The target was CcmA, a bacterial cell shape determination protein, possibly represented here by a single domain. The binder was a 122-residue nanobody.

Target sequence: MKSESDLKIEKLLKKGVKIPNPESIEIGPEVDTNRISGDGVVIYSGCKIFGRSMLILQGSILGYEGPVTIESCQIGPHVELKGGFFRNAVFLKKSSMGSGANVREGTILEEESSGRPPRL

Starting nanobody: QVQLQESGGGLVQAGDSLRLSCTTSGSTSSITLIGWFRQAPGEEREFGASILDDGLTNYADSVKGRFTISRDNAKNTVYLQMNSLKAEDTAVYYCAALVLVDSDRGNYDDYWGQGTQVTVSS

Backbone model:
């Protein structure tokens, strides 16, 4: 079966994205695979990626502690999202969020952050 | 290569409005995102607002509702409209651009302006 998500996953694999369990992830129809780097990016099991404004830059790692659901975020280089839900946020390079984070809007992390969710 | 120049800073009173401009030059078609950051004396640089090439905007909680980022592509300029300014908004404001530098690998780099001072007196 070749869903639109499956075709996008194939394109990501060909450009070098590491996806250890490709059948477990979902890529939404508005996601532009050209905005996901093939250089050092890893997407672990169960991750779901949505939204026309998704940007995932080189060296970034999603979901190694638990699934990440992410929508319309701009993920800078070498960012680590260990698990959780993220929407409409910008993550600056080398920032990190621990598993169980829930980020809804406008949250921006600085370079070399501890990975704690920001306060409201 | 991309160059950025901020302008529009100055001294204002609390409650006033001010509009900052970020003019870009060079390889501007490769700019994916422009953001405004600020740095108060003795503090680390913090994110204020950003605008993506498709028009999506983001704001830090401390400025949401008071600041508006916008873009005029014909002038290669991004604006930060700052309303209801507070003493806490006093900072050097920087614009930065996220630029695609390797389309084959999808690699990006950031470029920064030199900053413009905004001072809000009470």
């Amino acid at each position: 079966m070749k869903s639109e998500s499956d075709l996008k996953i194939e394109k990501l694999l060909k450009k070098g994205v590491k996806i250890p369990n490709p059948e477990s992830i979902e890529i939404g129809p508005e996601v532009d695979t050209n905005r996901i780097s093939g250089d050092g990016v890893v997407i672990y099991s169960g991750c779901k990626i949505f939204g026309r404004s998704m940007l995932i830059l080189q060296g970034s790692i999603l979901g190694y502690e638990g699934p990440v659901t992410i929508e319309s975020c701009q993920i800078g280089p070498h960012v680590e999202l260990k698990g959780g839900f993220f929407r409409n946020a910008v993550f600056l390079k080398k920032s990190s969020m621990g598993s169980g984070a829930n980020v809804r809007e406008g949250t921006i992390l600085e370079e070399e952050s501890s990975g704690r969710p920001p306060r409201l | 290569q991309v160059q950025l120049q901020e302008s529009g800073g100055g001294l204002v009173q609390a409650g006033d409005s001010l509009r900052l401009s970020c003019t870009t030059s060079g390889s501007t078609s490769s700019i994916t995102l422009i953001g405004w950051f600020r740095q108060a004396p003795g503090e680390e640089r913090e994110f204020g607002a950003s605008i993506l090439d498709d028009g999506l905007t983001n704001y830090a909680d401390s400025v949401k509702g008071r600041f508006t980022i916008s873009r005029d592509n014909a002038k290669n300029t991004v604006y930060l409209q700052m309303n209801s300014l507070k003493a806490e908004d006093t900072a050097v404001y920087y614009c930065a651009a996220l630029v695609l530098v390797d389309s084959d690998r999808g690699n990006y780099d950031d470029y920064w302006g030199q900053g413009t001072q905004v001072t809000v007196s009470s």

The site on CcmA combined the loop residues Arg35, Ser37 to Asp39, Arg52, Ser53 and Gln58 with Gln74 and the hydrophobic side chains of Leu55, Leu57, Val90, Leu92 and Ile108. Numbering runs sequentially along each chain and follows no antibody scheme. All structures and binding effects described here were computed, not measured in a laboratory. Each candidate carried substitutions in the nanobody and was compared with the baseline, the best design up to that point.

## Candidate 1: Asn58→Ser/Gly106→Leu

The nanobody's Asn58, in CDR2, rested against target Val90, while Gly106, in CDR3, grazed target Ser37. Given these substitutions, the variant was expected to roughly equal the baseline in binding, and it was not adopted.

The nanobody docked differently, with Ser58 brushing target Ser53, Ser72 and Gln74, and Leu106 brushing target Gln58. The tie therefore said little about either substitution in the original orientation.

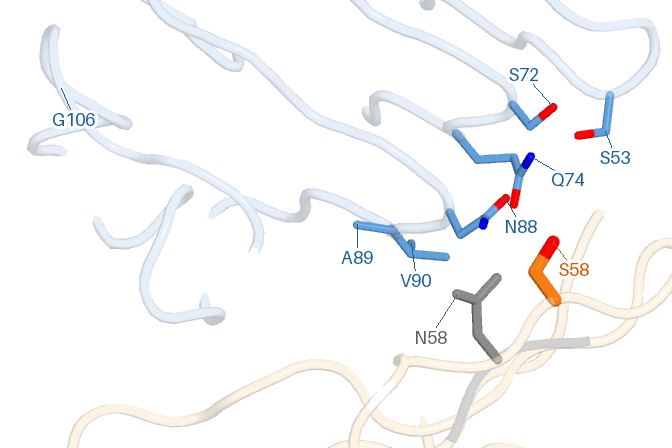
Asn58→Ser near target Ser53, Gln74 and Val90, with the old side chain gray, the new one orange and target residues blue. Here and below, any dashes link polar atoms that lie close in one sampled model; a bond that most other predictions lack is treated as absent in the text.

## Candidate 2: Leu56→Arg/Tyr108→Glu

Leu56, in CDR2, lightly touched target Ser53, Ser72 and Gln74. Tyr108, in CDR3, lay against target Leu55 and Leu57 and made a backbone hydrogen bond to Gln58. This variant was predicted to show weaker binding than the baseline.

No reliable placement emerged. A carboxylate would be a poor neighbor for leucines, although the arginine may also have contributed.

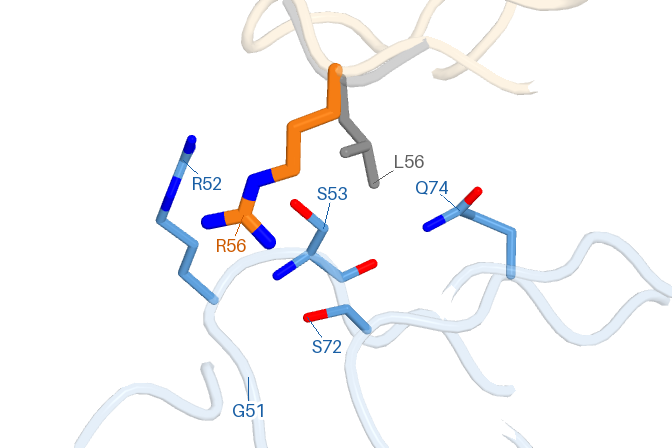
Leu56→Arg, laid onto the earlier design's pose, with target Arg52, Ser53, Ser72 and Gln74.

## Candidate 3: Tyr108→Ala

This substitution alone removed the ring that covered target Leu55 and Leu57. Versus the baseline, the variant was computed to bind worse.

Its orientation was uncertain. Alanine retains the backbone needed to bond with target Gln58, so the missing side chain was the likely cause.

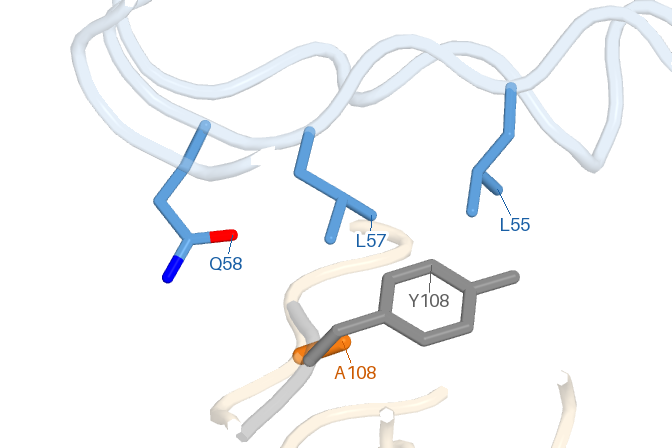
Tyr108→Ala with target Leu55, Leu57 and Gln58.

## Candidate 4: Leu56→Asn/Asp104→Val

Leu56 sat loosely beside target Ser53, Ser72 and Gln74, and Asp104, in CDR3, had no persistent partner. The predicted result was improved binding, and both substitutions entered the baseline.

Asn56 settled against target Ser53, and Val104 just reached target Lys15. A small amide plausibly suited the polar surface better than leucine, but the gain could not be assigned to either substitution.

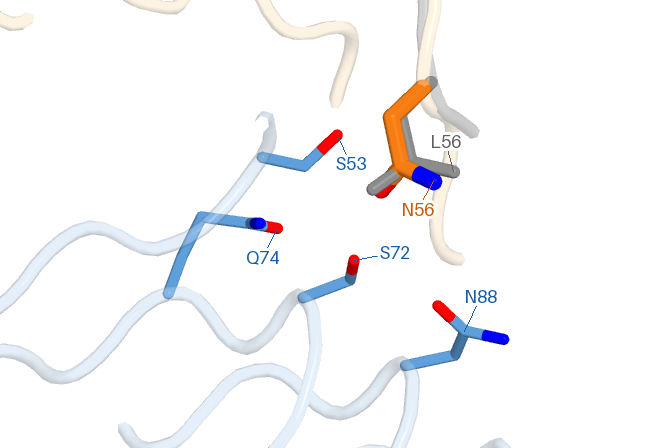
Leu56→Asn with target Ser53, Ser72, Gln74 and Asn88.

## Candidate 5: Leu33→Arg/Tyr108→Asn

Leu33, in CDR1, contacted target Gln74 and Leu120, while Tyr108 still covered target Leu55 and Leu57. With these replacements, the variant was expected to fall short of the baseline.

Arg33 hydrogen-bonded to target Gln74 and reached Val90, and Asn108 kept Leu57 but lost Leu55 and the Gln58 bond. The nanobody shifted, making some new contacts while its Asn56 left target Ser53 and its Asn58 left target Val90. The losses apparently outweighed the gains.

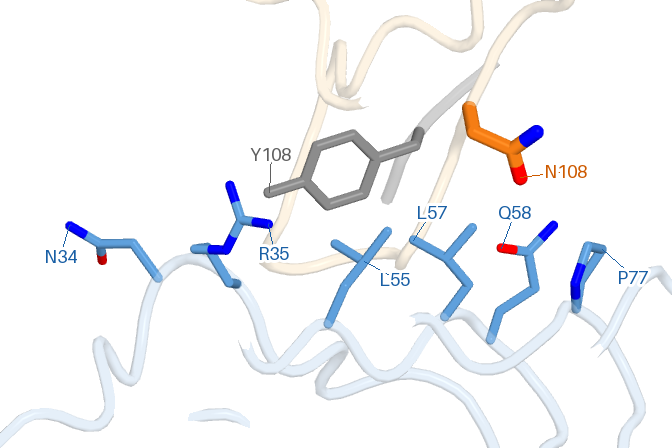
Tyr108→Asn with target Leu55, Leu57 and Gln58.

## Candidate 6: Gly106→Leu

In this baseline, the nanobody's Gly106 made a backbone hydrogen bond to target Ser37. The leucine variant was predicted to show far weaker binding.

The model could not position it dependably. Glycine needs little room and permits unusual backbone angles, and either property may have helped CDR3 approach the target loop.

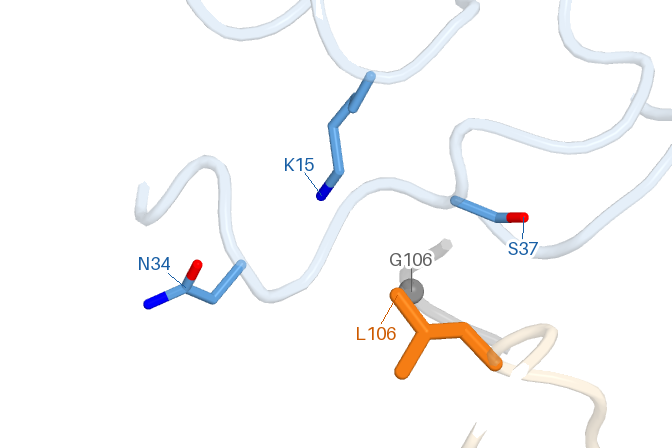
Gly106→Leu with target Lys15, Asn34 and Ser37.

## Candidate 7: Asn107→Ser

Asn107, in CDR3, hydrogen-bonded to target Ser37 and Asp39 and leaned against Asp39 and Gln58. Versus the baseline, the serine variant was computed to bind much worse.

No well-defined complex resulted. Serine is also polar, but it was probably too short to span these partners.

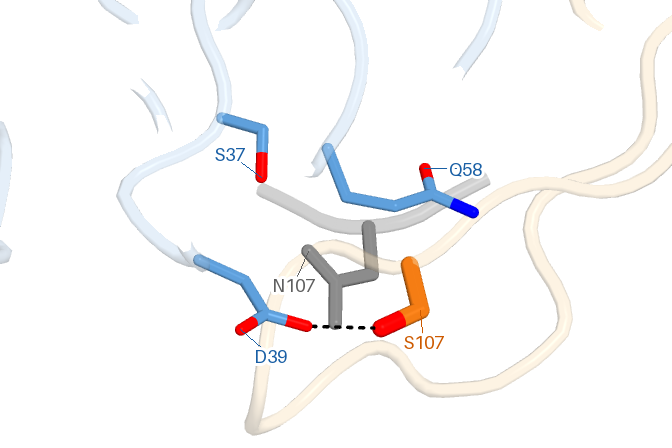
Asn107→Ser with target Ser37, Asp39 and Gln58.

## Candidate 8: Arg105→Leu/Tyr108→Leu

Arg105, in CDR3, formed a salt bridge with target Asp39 and backbone hydrogen bonds with Ser37 and Gly38. Tyr108 lay over target Leu55 and Leu57. The prediction for this pair was much poorer binding.

The docking became uncertain. Leucine could supply neither the charge of Arg105 nor the flat ring of Tyr108, and the two effects could not be separated.

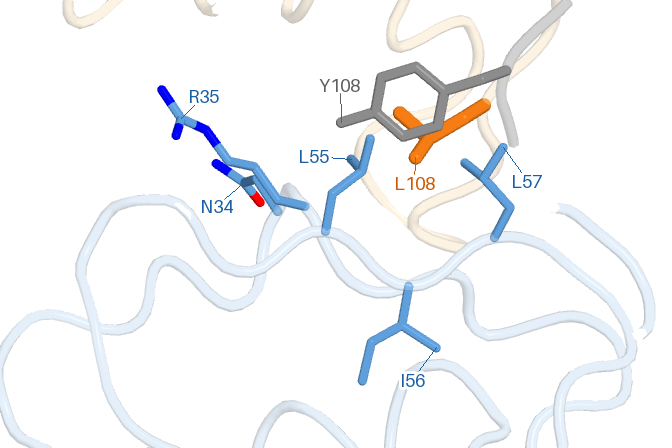
Tyr108→Leu with target Arg35, Leu55 and Leu57.

## Candidate 9: Arg105→Pro

Here only Arg105, the partner of target Ser37, Gly38 and Asp39, was replaced. Given proline, the variant was expected to fall far short of the baseline.

It had no convincing placement. Proline lacks both a positive charge and a backbone NH, so it probably disrupted the main-chain pairing as well as the salt bridge.

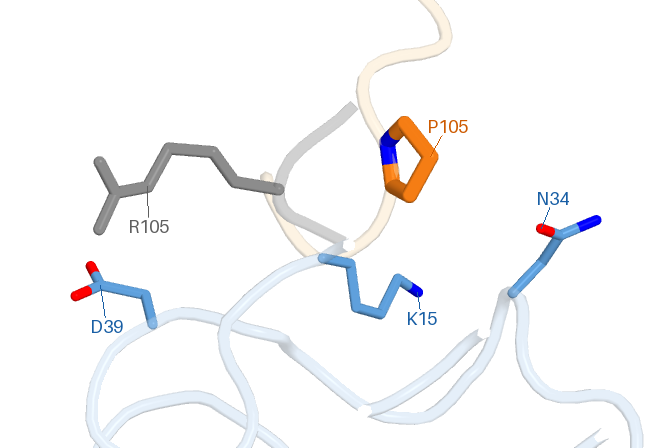
Arg105→Pro, laid onto the earlier design's pose, with target Lys15, Asn34 and Asp39.

## Candidate 10: Tyr108→His

Tyr108 was again in contact with target Leu55, Leu57 and Gln58. The histidine variant was predicted to show stronger binding, and it became the baseline.

His108 retained Leu57 and the backbone bond to Gln58, but not Leu55. Unlike the other replacements at this position, histidine preserved an aromatic ring, which may have been the important feature. The contacts did not explain its advantage over tyrosine.

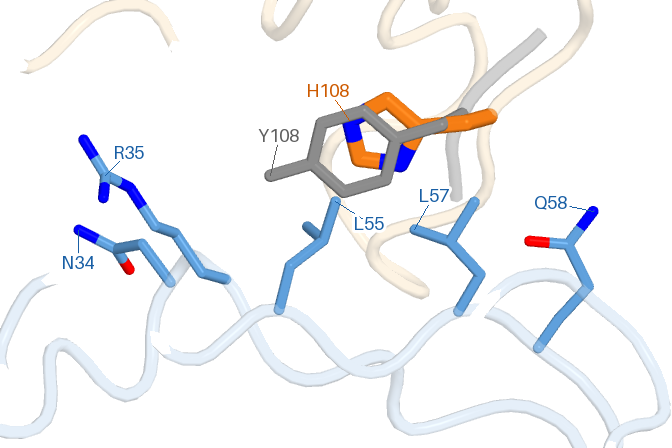
Tyr108→His with target Leu55, Leu57 and Gln58.

## Candidate 11: Thr32→Ile/Leu98→His

Thr32, in CDR1, skimmed target Leu55, and Leu98, in CDR3, nestled against target Leu57 and Leu120. Versus the baseline, this pair was computed to bind far worse.

The model found no trustworthy orientation. A polar ring may have spoiled the leucine-to-leucine packing, though the bulkier Ile32 could share responsibility.

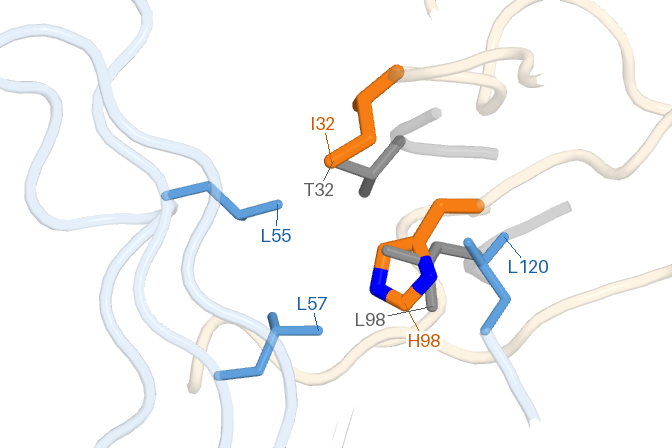
Thr32→Ile/Leu98→His with target Leu55, Leu57 and Leu120.

## Candidate 12: Gly106→Leu

In the baseline containing His108, the nanobody's Gly106 only grazed target Ser37. The predicted result of introducing leucine was much poorer binding.

Leu106 made glancing contacts with target Asn34, Ile36 and Ser37. The nanobody's Trp112 reached target Pro118, but its Asp54 lost a hydrogen bond to target Ser53. The added bulk seemingly disturbed the fit beyond CDR3.

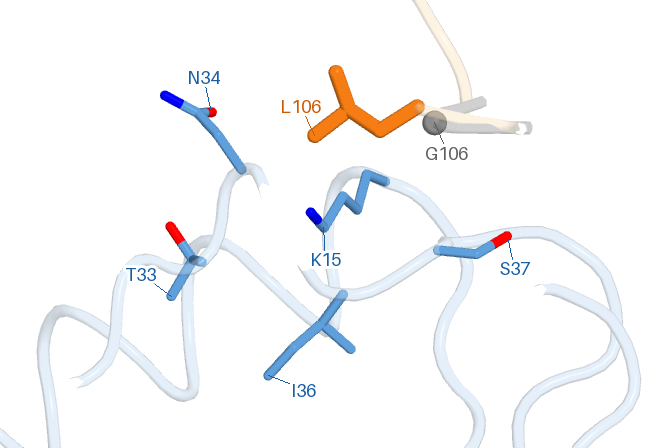
Gly106→Leu with target Asn34, Ile36 and Ser37.

## Candidate 13: Tyr59→Ile/Gly106→Leu

Tyr59, in CDR2, lightly touched the target's own Gly106, while the nanobody's Gly106 lay beside target Ser37. Given both substitutions, the variant was expected to trail the baseline by a wide margin.

Ile59 brushed target Asn88, and Leu106 pressed against target Arg35, Ile36, Ser37 and Leu57. The nanobody shifted and, despite new contacts elsewhere, lost the bonds from its Arg105 to target Gly38 and from its Asp54 to target Ser53. Extra packing apparently did not compensate.

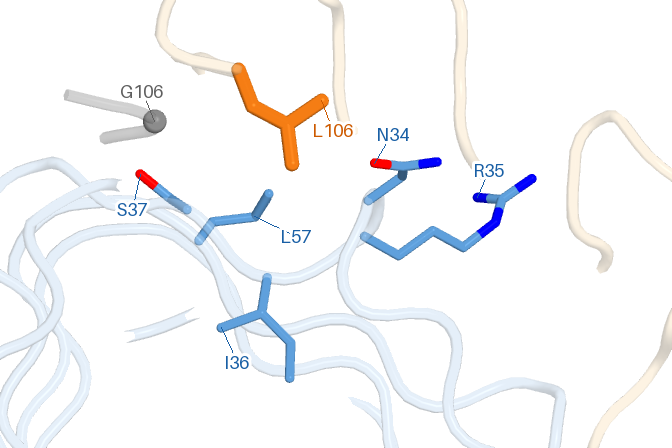
Gly106→Leu with target Arg35, Ile36, Ser37 and Leu57.

## Candidate 14: Ala96→Lys/Asn107→His

Ala96, at the base of CDR3, contacted target Leu120. Asn107 hydrogen-bonded to target Ser37 and Asp39 and lay against Gln58. This variant was predicted to show stronger binding, and both substitutions were carried forward.

Lys96 had no stable target contact. His107 gave up Ser37 but hydrogen-bonded to both Asp39 and Gln58, consistent with a need for a polar side chain longer than serine. Neither substitution was tested alone, so the credit remained uncertain.

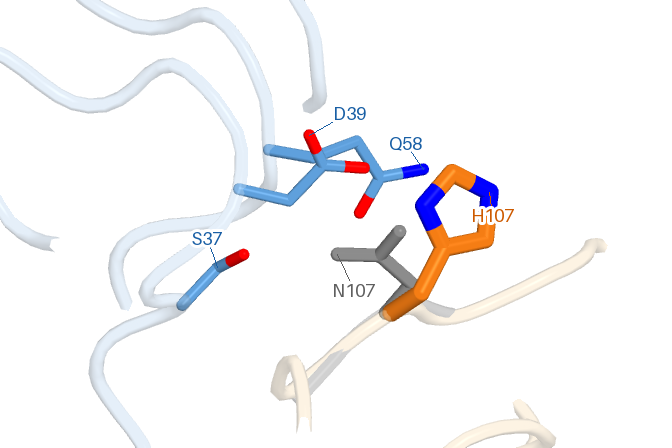
Asn107→His with target Ser37, Asp39 and Gln58.

## Candidate 15: Lys96→Ala/Gly106→Leu

Lys96 had no lasting partner, whereas the backbone of the nanobody's Gly106 bonded to target Ser37. Versus the baseline, this pair was computed to bind much worse.

Ala96 also lacked steady contact, and Leu106 lay against target Arg35, Ile36 and Ser37 without the hydrogen bond. As the nanobody shifted, its framework Phe47 lost target Leu92 and a backbone bond to Glu110. Leucine's earlier effects made it the likelier cause.

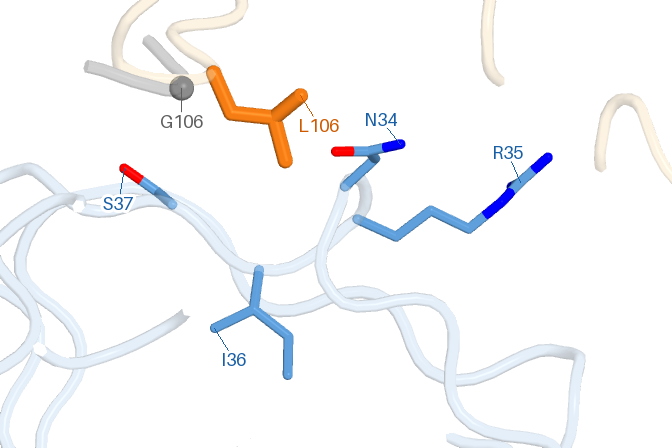
Gly106→Leu with target Arg35, Ile36 and Ser37.

## Candidate 16: Gly106→Leu/Asp110→Val

The nanobody's Gly106 bonded to target Ser37, and its Asp110, in CDR3, had no regular partner. The prediction was far poorer binding, and the baseline stood.

Leu106 kept the Ser37 bond and contacted target Lys15 and Asn34, while Val110 reached target Pro77. However, the nanobody moved, and its Phe47 left target Leu92 and Ile108. Accommodating leucine may again have displaced the wider interface.

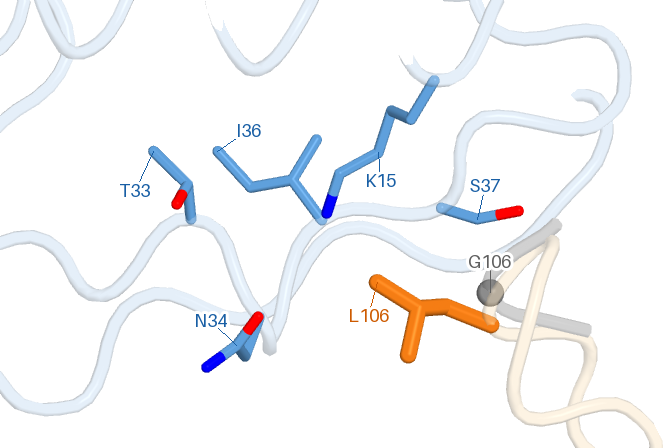
Gly106→Leu with target Lys15, Asn34 and Ser37.

## The resulting design

Candidate 14 was the best overall, carrying Leu56→Asn/Ala96→Lys/Asp104→Val/Asn107→His/Tyr108→His. It was predicted to bind far better than the starting nanobody, with a confidently modelled interface.

Final nanobody: QVQLQESGGGLVQAGDSLRLSCTTSGSTSSITLIGWFRQAPGEEREFGASILDDGNTNYADSVKGRFTISRDNAKNTVYLQMNSLKAEDTAVYYCKALVLVDSVRGHHDDYWGQGTQVTVSS

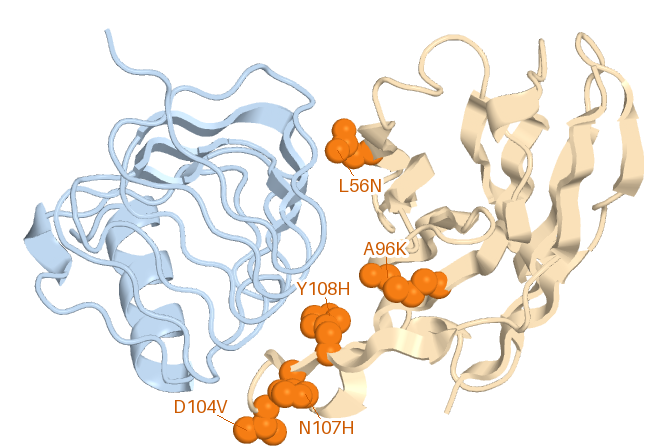
The final complex, with the target pale blue, the nanobody pale orange and side chains that differ from the start as orange spheres.

## What the target favored

The predictions favored a CDR3 fitted closely to target Ser37 to Asp39, Leu57 and Gln58. This meant arginine at nanobody position 105 for the Asp39 salt bridge, glycine at 106, and a polar side chain at 107, such as histidine, able to reach Asp39 and Gln58. Against target Leu57, they favored a ring at 108, preferably histidine, and apparently leucine at 98.

In CDR2, Asn56 rested on target Ser53, while the unaltered Asp53 and Asp54 paired with target Arg35. Nanobody Leu33 and Ser50 met target Gln74, Asn58 met Asn88 and Val90, and the framework's Phe37 and Phe47 together covered Val90, Leu92 and Ile108. Most of these roles were inferred from structure alone.

The predictions disfavored proline at 105, serine at 107 and alanine at 108, as well as every tested pair that removed the ring at 108. Leucine at 106 was strongly disfavored except alongside Ser58 in a different docking mode, where it merely tied. New local contacts were generally of little value when they displaced the rest of the nanobody.